Researcher: How does a minibinder grip a helical surface where small nonpolar side chains lie among charged ones? That is the problem at this site on a DUF924 domain-containing protein.

The target sequence: MGVVTAAEVLAFWFGELTPGDWFSGGADIDARIRDRLADSYHAAAEGVLDAWADTSDGALALLILLDQVPRNLFRGDALAFATDARAQELATRAVARAQDLEQPVDRRLFFYLPFEHAEEIVLQDCCVALVAERIGAGQHLDYAERHREVIRRFGRFPHRNGILGRTCTAAEQEYLAQPGAGF

The starting binder, 69 residues long: MMTPKEEREFEGVLRLLRIMVQSAVEQIDESGGDPAEKERLKARLRAMEENPADFEEALRFIARLRRYR

Here is the predicted structure of the unmutated complex.
């Protein structure tokens, strides 16, 4: 409870949670993330923790707070995306400072996920290139390429339309009817 | 002279800028609008790619180009 340190964010995220928890966790994982990180998320969203970006560990922790944690706190709600633009700006600066390269390969993904979540083709191109070059071939590159294809086709993620109150086009409705749409 | 860390950061800026500029150029090519203005925007982007000291300016300029899509 309360705002934690950057080291505590990383110890929790990488030491207590597993990759399955990050990408396929349910209500129990959401509750654990809320209990440990909700106050830190709100501090990050308000800019109180901006100085963390001065180091690789701090930048990584801040990106997790701004890009990942709201998806656990506000599942199914527009608030899940509320700090995406801030996370994208931070990721851009962190990568420009080579802070991702100071991390082991298995942690680098979290510098690039803000780009993968962007409804902007320029950032999608960054995600694919960085994942290919700095993580390598495999499932993470496959997901990056799949996200980019959706933005190339529609300029946005159609699976967010309901949550964001956006009217689907006919093409988006066709896409959403297919198995696997929406990742 | 640059330290190894400063060299890595400089190379990181260059790589990211190249990706972003090429993507933005493709967006401009695919958009409608005045051909002369499109050529001026692309020329400015290419110049920024060659001058990495302008990285923050390049980021702001590319962000503003979202309006031309």
């Amino acid at each position: 409870m309360g705002v934690v340190t950057a080291a505590e964010v990383l110890a929790f995220w990488f030491g207590e949670l597993t990759p399955g928890d990050w990408f396929s966790g349910g209500a129990d994982i959401d509750a654990r993330i809320r209990d440990r990180l909700a106050d830190s998320y709100h501090a990050a969203a308000e800019g109180v923790l901006d100085a963390w970006a001065d180091t690789s560990d701090g930048a990584l922790a801040l990106l997790i707070l701004l890009d990942q944690v709201p998806r656990n706190l506000f599942r199914g709600d527009a608030l899940a995306f509320a700090t995406d633009a801030r996370a994208q700006e931070l990721a851009t600066r962190a990568v420009a400072r080579a802070q991702d390269l100071e991390q082991p390969v298995d942690r680098r993904l979290f510098f690039y996920l803000p780009f993968e979540h962007a409804e902007e083709i320029v950032l999608q191109d960054c995600c694919v290139a960085l994942v290919a070059e700095r993580i390598g071939a495999g499932q993470h590159l496959d997901y990056a390429e799949r996200h980019r294809e959706v933005i190339r086709r529609f300029g946005r993620f159609p699976h967010r339309n309901g949550i964001l109150g956006r009217t689907c086009t006919a093409a988006e409705q066709e896409y959403l009817a297919q198995p696997g749409a929406g990742f | 002279m640059m330290t190894p860390k400063e060299e890595r950061e400089f190379e990181g800026v260059l790589r990211l800028l190249r990706i972003m500029v090429q993507s933005a150029v493709e967006q401009i090519d695919e958009s409608g609008g005045d051909p002369a203005e499109k050529e001026r925007l692309k020329a400015r982007l290419r110049a920024m790619e060659e001058n990495p000291a302008d990285f923050e300016e390049a980021l702001r300029f590319i962000a503003r180009l979202r309006r031309y899509r």

Modeller: It has to cover the nonpolar patch while accommodating the charges. The starting binder's first helix lies across target A96, V122 and C126, and its third reaches target R93 and E120. The structures and effects described here are likely but unverified, as they come from a structural model and not from measurement.

Researcher: With that as the working design, how would E to D at position 9 change the binder's engagement with the target?

Modeller: It is predicted to weaken engagement greatly. Binder E9, in the first helix, rests against target R97. Aspartate keeps the charge with less reach, which may matter, but the variant cannot be placed reliably. E9 stays.

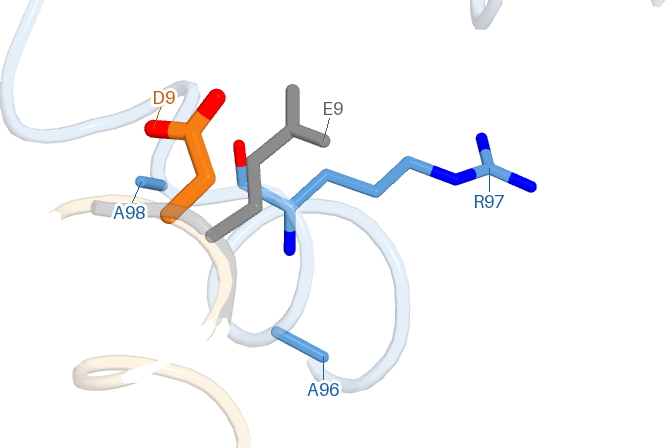
E to D at position 9, overlaid on the earlier design's pose near target A96, R97 and A98, with the old side chain gray, the new orange and target residues blue. Each close-up shows one of several predicted models, with close polar atoms joined by dashes; the text follows the consensus of the predictions, so the two can differ.

Researcher: Which direction does binding move with L to F at position 16?

Modeller: Sharply downward, in the prediction. Binder L16 nestles among target T92, V95, A96 and C126. Phenylalanine yields no dependable arrangement, perhaps because its rigid ring is too bulky there. Leucine stays.

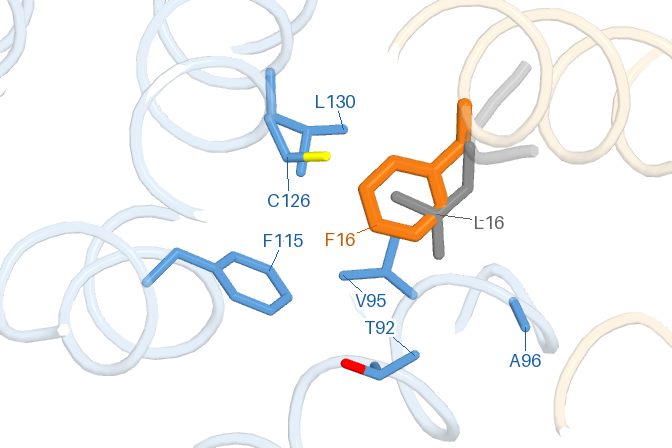
L to F at position 16, with target T92, V95, A96 and C126.

Researcher: Compare A to R at position 63 with the working design: which binds more tightly?

Modeller: The variant is predicted to, and it becomes the working design. Alanine, in the third helix, makes no lasting contact, whereas arginine reaches target E120 and forms a salt bridge, the likely source of the gain.

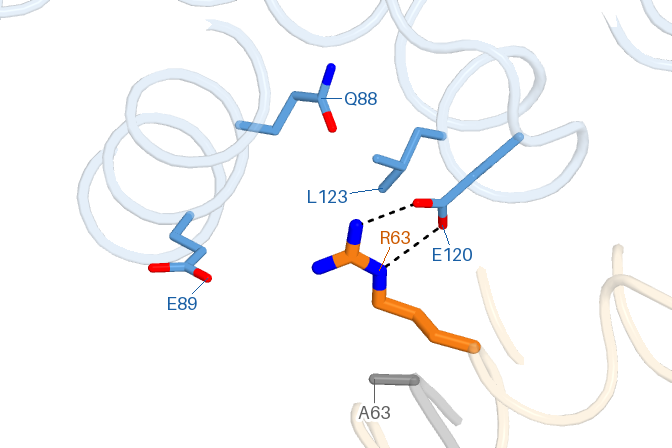
A to R at position 63, with target Q88, E89, E120 and L123.

Researcher: How would I to L at position 19, with R to S at position 63, affect engagement?

Modeller: Modelled engagement weakens, so neither is kept. Binder I19 touches target D125, C126, A129 and L130, while leucine, branched differently, retains only A129. Serine loses the bridge to target E120, and binder R15 now lies near the similarly charged target R134. Either change could be responsible.

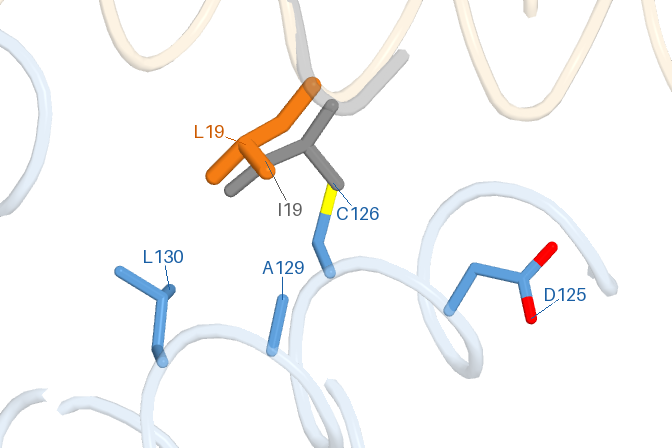
I to L at position 19, with target D125, C126, A129 and L130.

Researcher: Where does binding go with L to W at position 16 and R to N at position 63?

Modeller: Predicted binding falls steeply, and both are dropped. The binder's placement becomes uncertain. Tryptophan may overcrowd leucine's niche around target V95 and C126, and neutral asparagine cannot form a salt bridge with target E120.

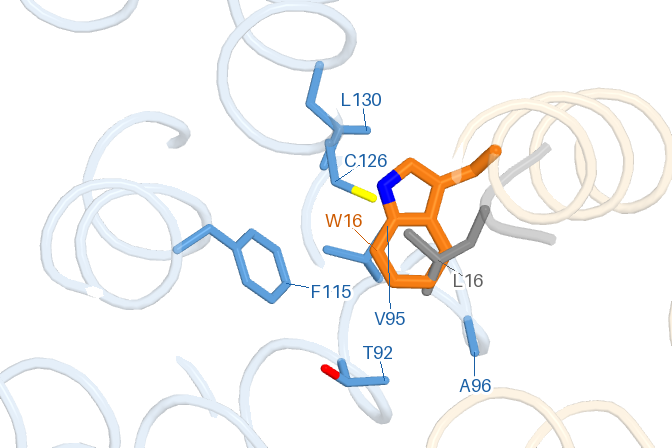
L to W at position 16, with target T92, V95, A96 and C126.

Researcher: Which binds more tightly, the working design or a variant with G to A at position 12 and E to R at position 26?

Modeller: The variant, by a wide predicted margin, so both carry forward. Glycine only grazes target V95 and A96, while alanine sets a methyl against target A96 and A98 and generally favors a helix. Further along that helix, arginine replaces a like-charge encounter with target D125 with a salt bridge, though positive target R152 is close. Both changes plausibly help, but their shares are unknown.

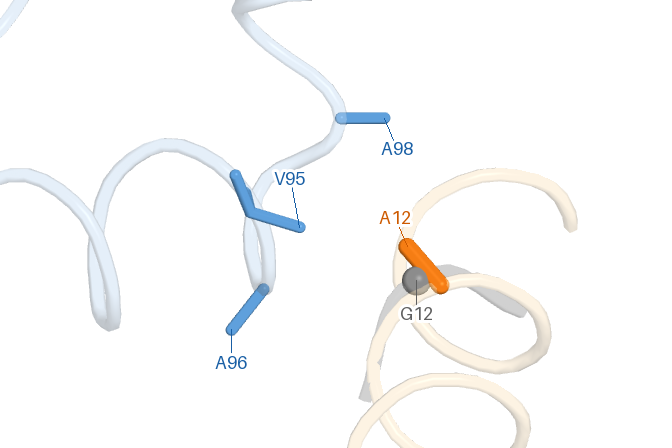
G to A at position 12, with target V95, A96 and A98.

Researcher: What would R to L at position 8 do to engagement?

Modeller: It leaves computed engagement about the same. Leucine sits against target A98, which arginine only brushes, but that added contact brings no evident benefit. Binder R8 stays.

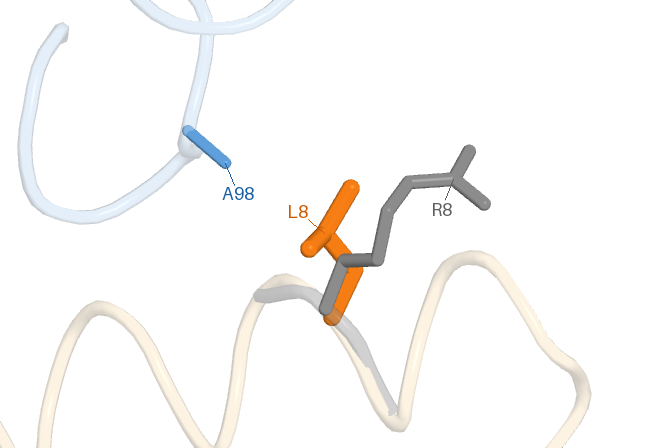
R to L at position 8, with target A98.

Researcher: Which way does binding move with A to W at position 12?

Modeller: Far downward, as modelled. Tryptophan keeps alanine's contact with target A98, leaves A96 and reaches L101, E133 and R134. Meanwhile binder E9 loses target R97, and binder L16 loses target T92. The large ring probably shifts the helix out of its seat, so alanine stays.

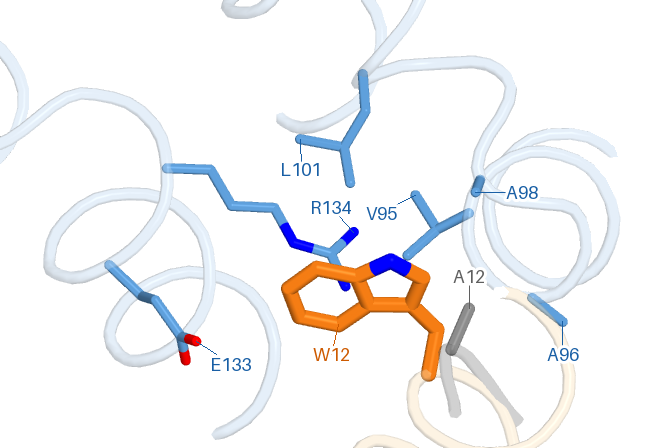
A to W at position 12, with target A98, L101, E133 and R134.

Researcher: Set E to F at position 9 and M to H at position 20 against the working design. Which holds tighter?

Modeller: The working design is expected to, by far, and it stands. The variant has no trustworthy bound structure. Phenylalanine removes a negative charge beside target R97, and histidine puts a polar ring where flexible methionine meets target V122 and C126. Either could be costly.

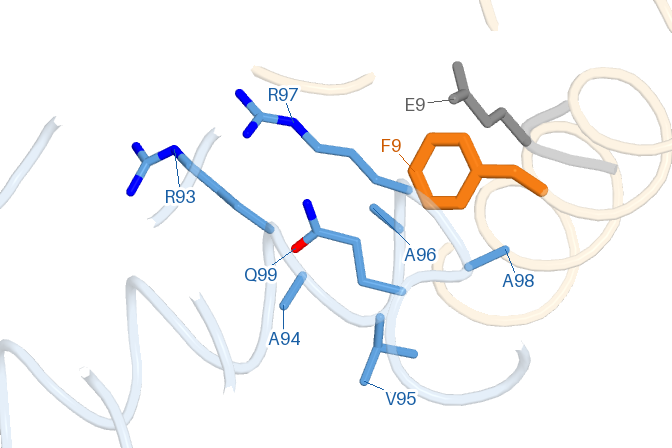
E to F at position 9, overlaid on the earlier design's pose near target A96, R97 and A98.

Researcher: How would L to V at position 59 alter engagement?

Modeller: It strengthens predicted engagement and is kept. Both side chains contact target T92, but binder R63 gains a hydrogen bond to target Q88. The smaller valine may let the third helix settle more favorably.

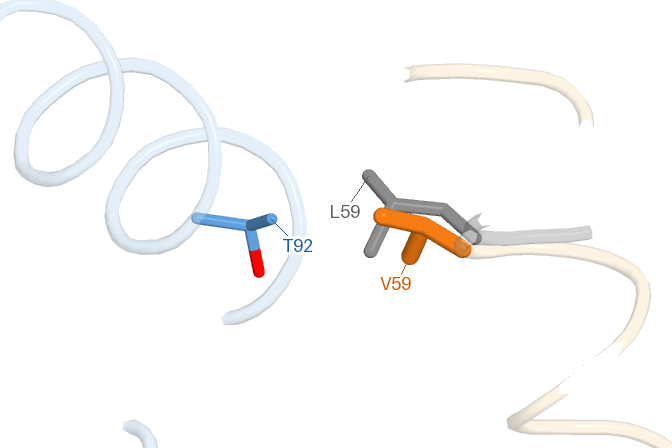
L to V at position 59, with target T92.

Researcher: Which direction does binding take with K to R at position 5 and I to A at position 62?

Modeller: Strongly downward in the model, so neither is kept. Binder K5 sits near positive target R97, and its replacement finds no consistent partner. Binder I62 leans on target V122, which alanine scarcely reaches. Lost nonpolar contact is a plausible cause, though it is not isolated.

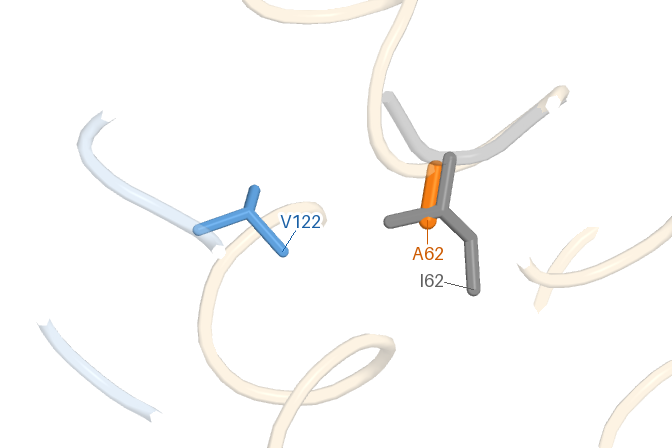
I to A at position 62, with target V122.

Researcher: Compare V to L at position 13 with the working design: which is tighter?

Modeller: Neither, as their predictions look equivalent. Both residues touch target A96. The variant adds a backbone hydrogen bond to it, while binder A12 loses contact with it, so the effects may cancel. Valine stays.

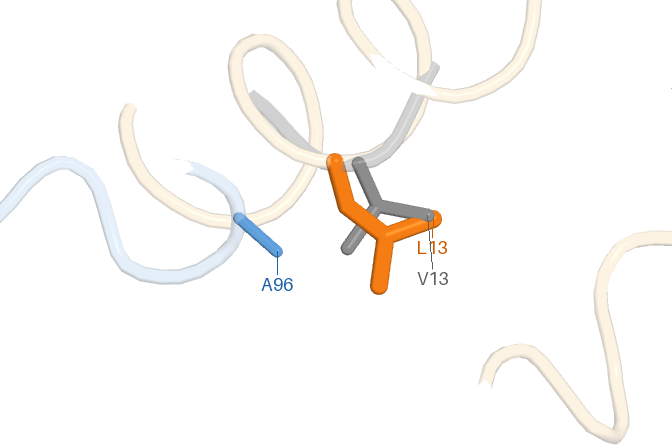
V to L at position 13, with target A96.

Researcher: How would S to R at position 31 and K to R at position 38 change engagement?

Modeller: They are predicted to strengthen it, and both carry forward. Neither position, in the first and second helices respectively, holds a target contact before or after. Elsewhere, binder F55 and V59 move from target T92 to R93, F55 also gains target R97, and binder A12 leaves target A96. These contacts do not clearly explain the gain.

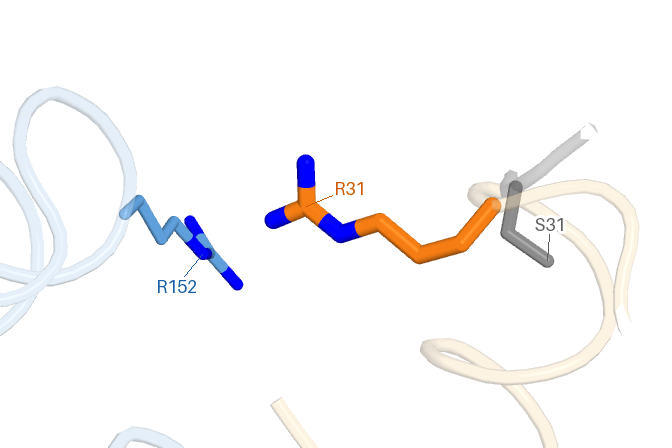
S to R at position 31, with target R152.

Researcher: Where does binding move with L to A at position 16 and R to H at position 69?

Modeller: Computed binding drops greatly, and neither is adopted. No reliable complex emerges. Alanine probably leaves leucine's niche at target T92, V95, A96 and C126 underfilled. Histidine may also forfeit the terminal arginine's hydrogen bond to the backbone of target E119 and its contact with target E120.

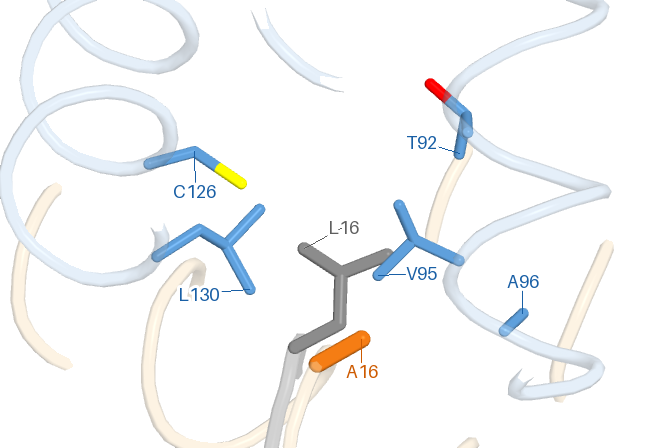
L to A at position 16, with target T92, V95, A96 and C126.

Researcher: Which binds more tightly, the working design or a variant with E to D at position 9 and R to H at position 66?

Modeller: The working design, according to the prediction, so both are dropped. Aspartate only skims target A96 and R97, whereas glutamate rests against R97. Histidine keeps contact with target L123 and hydrogen-bonds to T92, but gives up arginine's salt bridges to target E89 and E120 and its hydrogen bond to Q88. Binder R69 gains a bridge to target E120, while binder L16 loses target C126. The new contacts apparently fail to compensate.

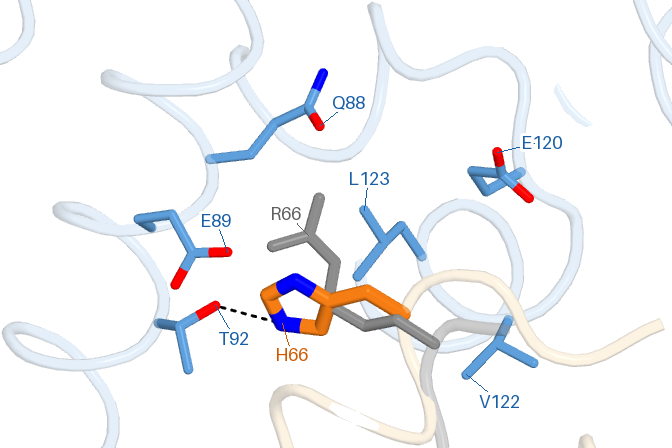
R to H at position 66, with target Q88, E89, T92 and E120.

Researcher: Which design is best overall?

Modeller: The one combining G to A at position 12, E to R at position 26, S to R at position 31, K to R at position 38, L to V at position 59 and A to R at position 63. It is predicted to bind far better than the start, with a confidently modelled interface.

Its sequence: MMTPKEEREFEAVLRLLRIMVQSAVRQIDERGGDPAERERLKARLRAMEENPADFEEAVRFIRRLRRYR

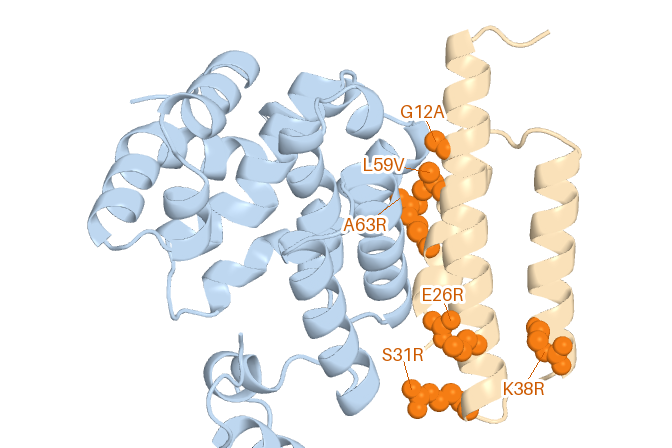
The final complex, with the target pale blue, the binder pale orange and side chains that differ from the start as orange spheres.

Researcher: What does this target want from a binder?

Modeller: The predictions favor a closely fitted nonpolar core: binder L16, I19 and M20 around target C126, a small alanine at position 12, and F55, V59 and I62 on the third helix. Around that core they favor long side chains of complementary charge. Binder E9 and E56 meet target R97 and R93, binder R15 and R26 meet target E133 and D125, and binder R63 and R66 end up bridging to target E89, with R66 also reaching target E120.

They argue against aromatic bulk at binder positions 12 and 16 and a shorter acid at 9. Shrinking 16 or 62, altering 19 or 20, and removing arginine from 63 or 66 also look unfavorable, though that evidence comes only from paired changes.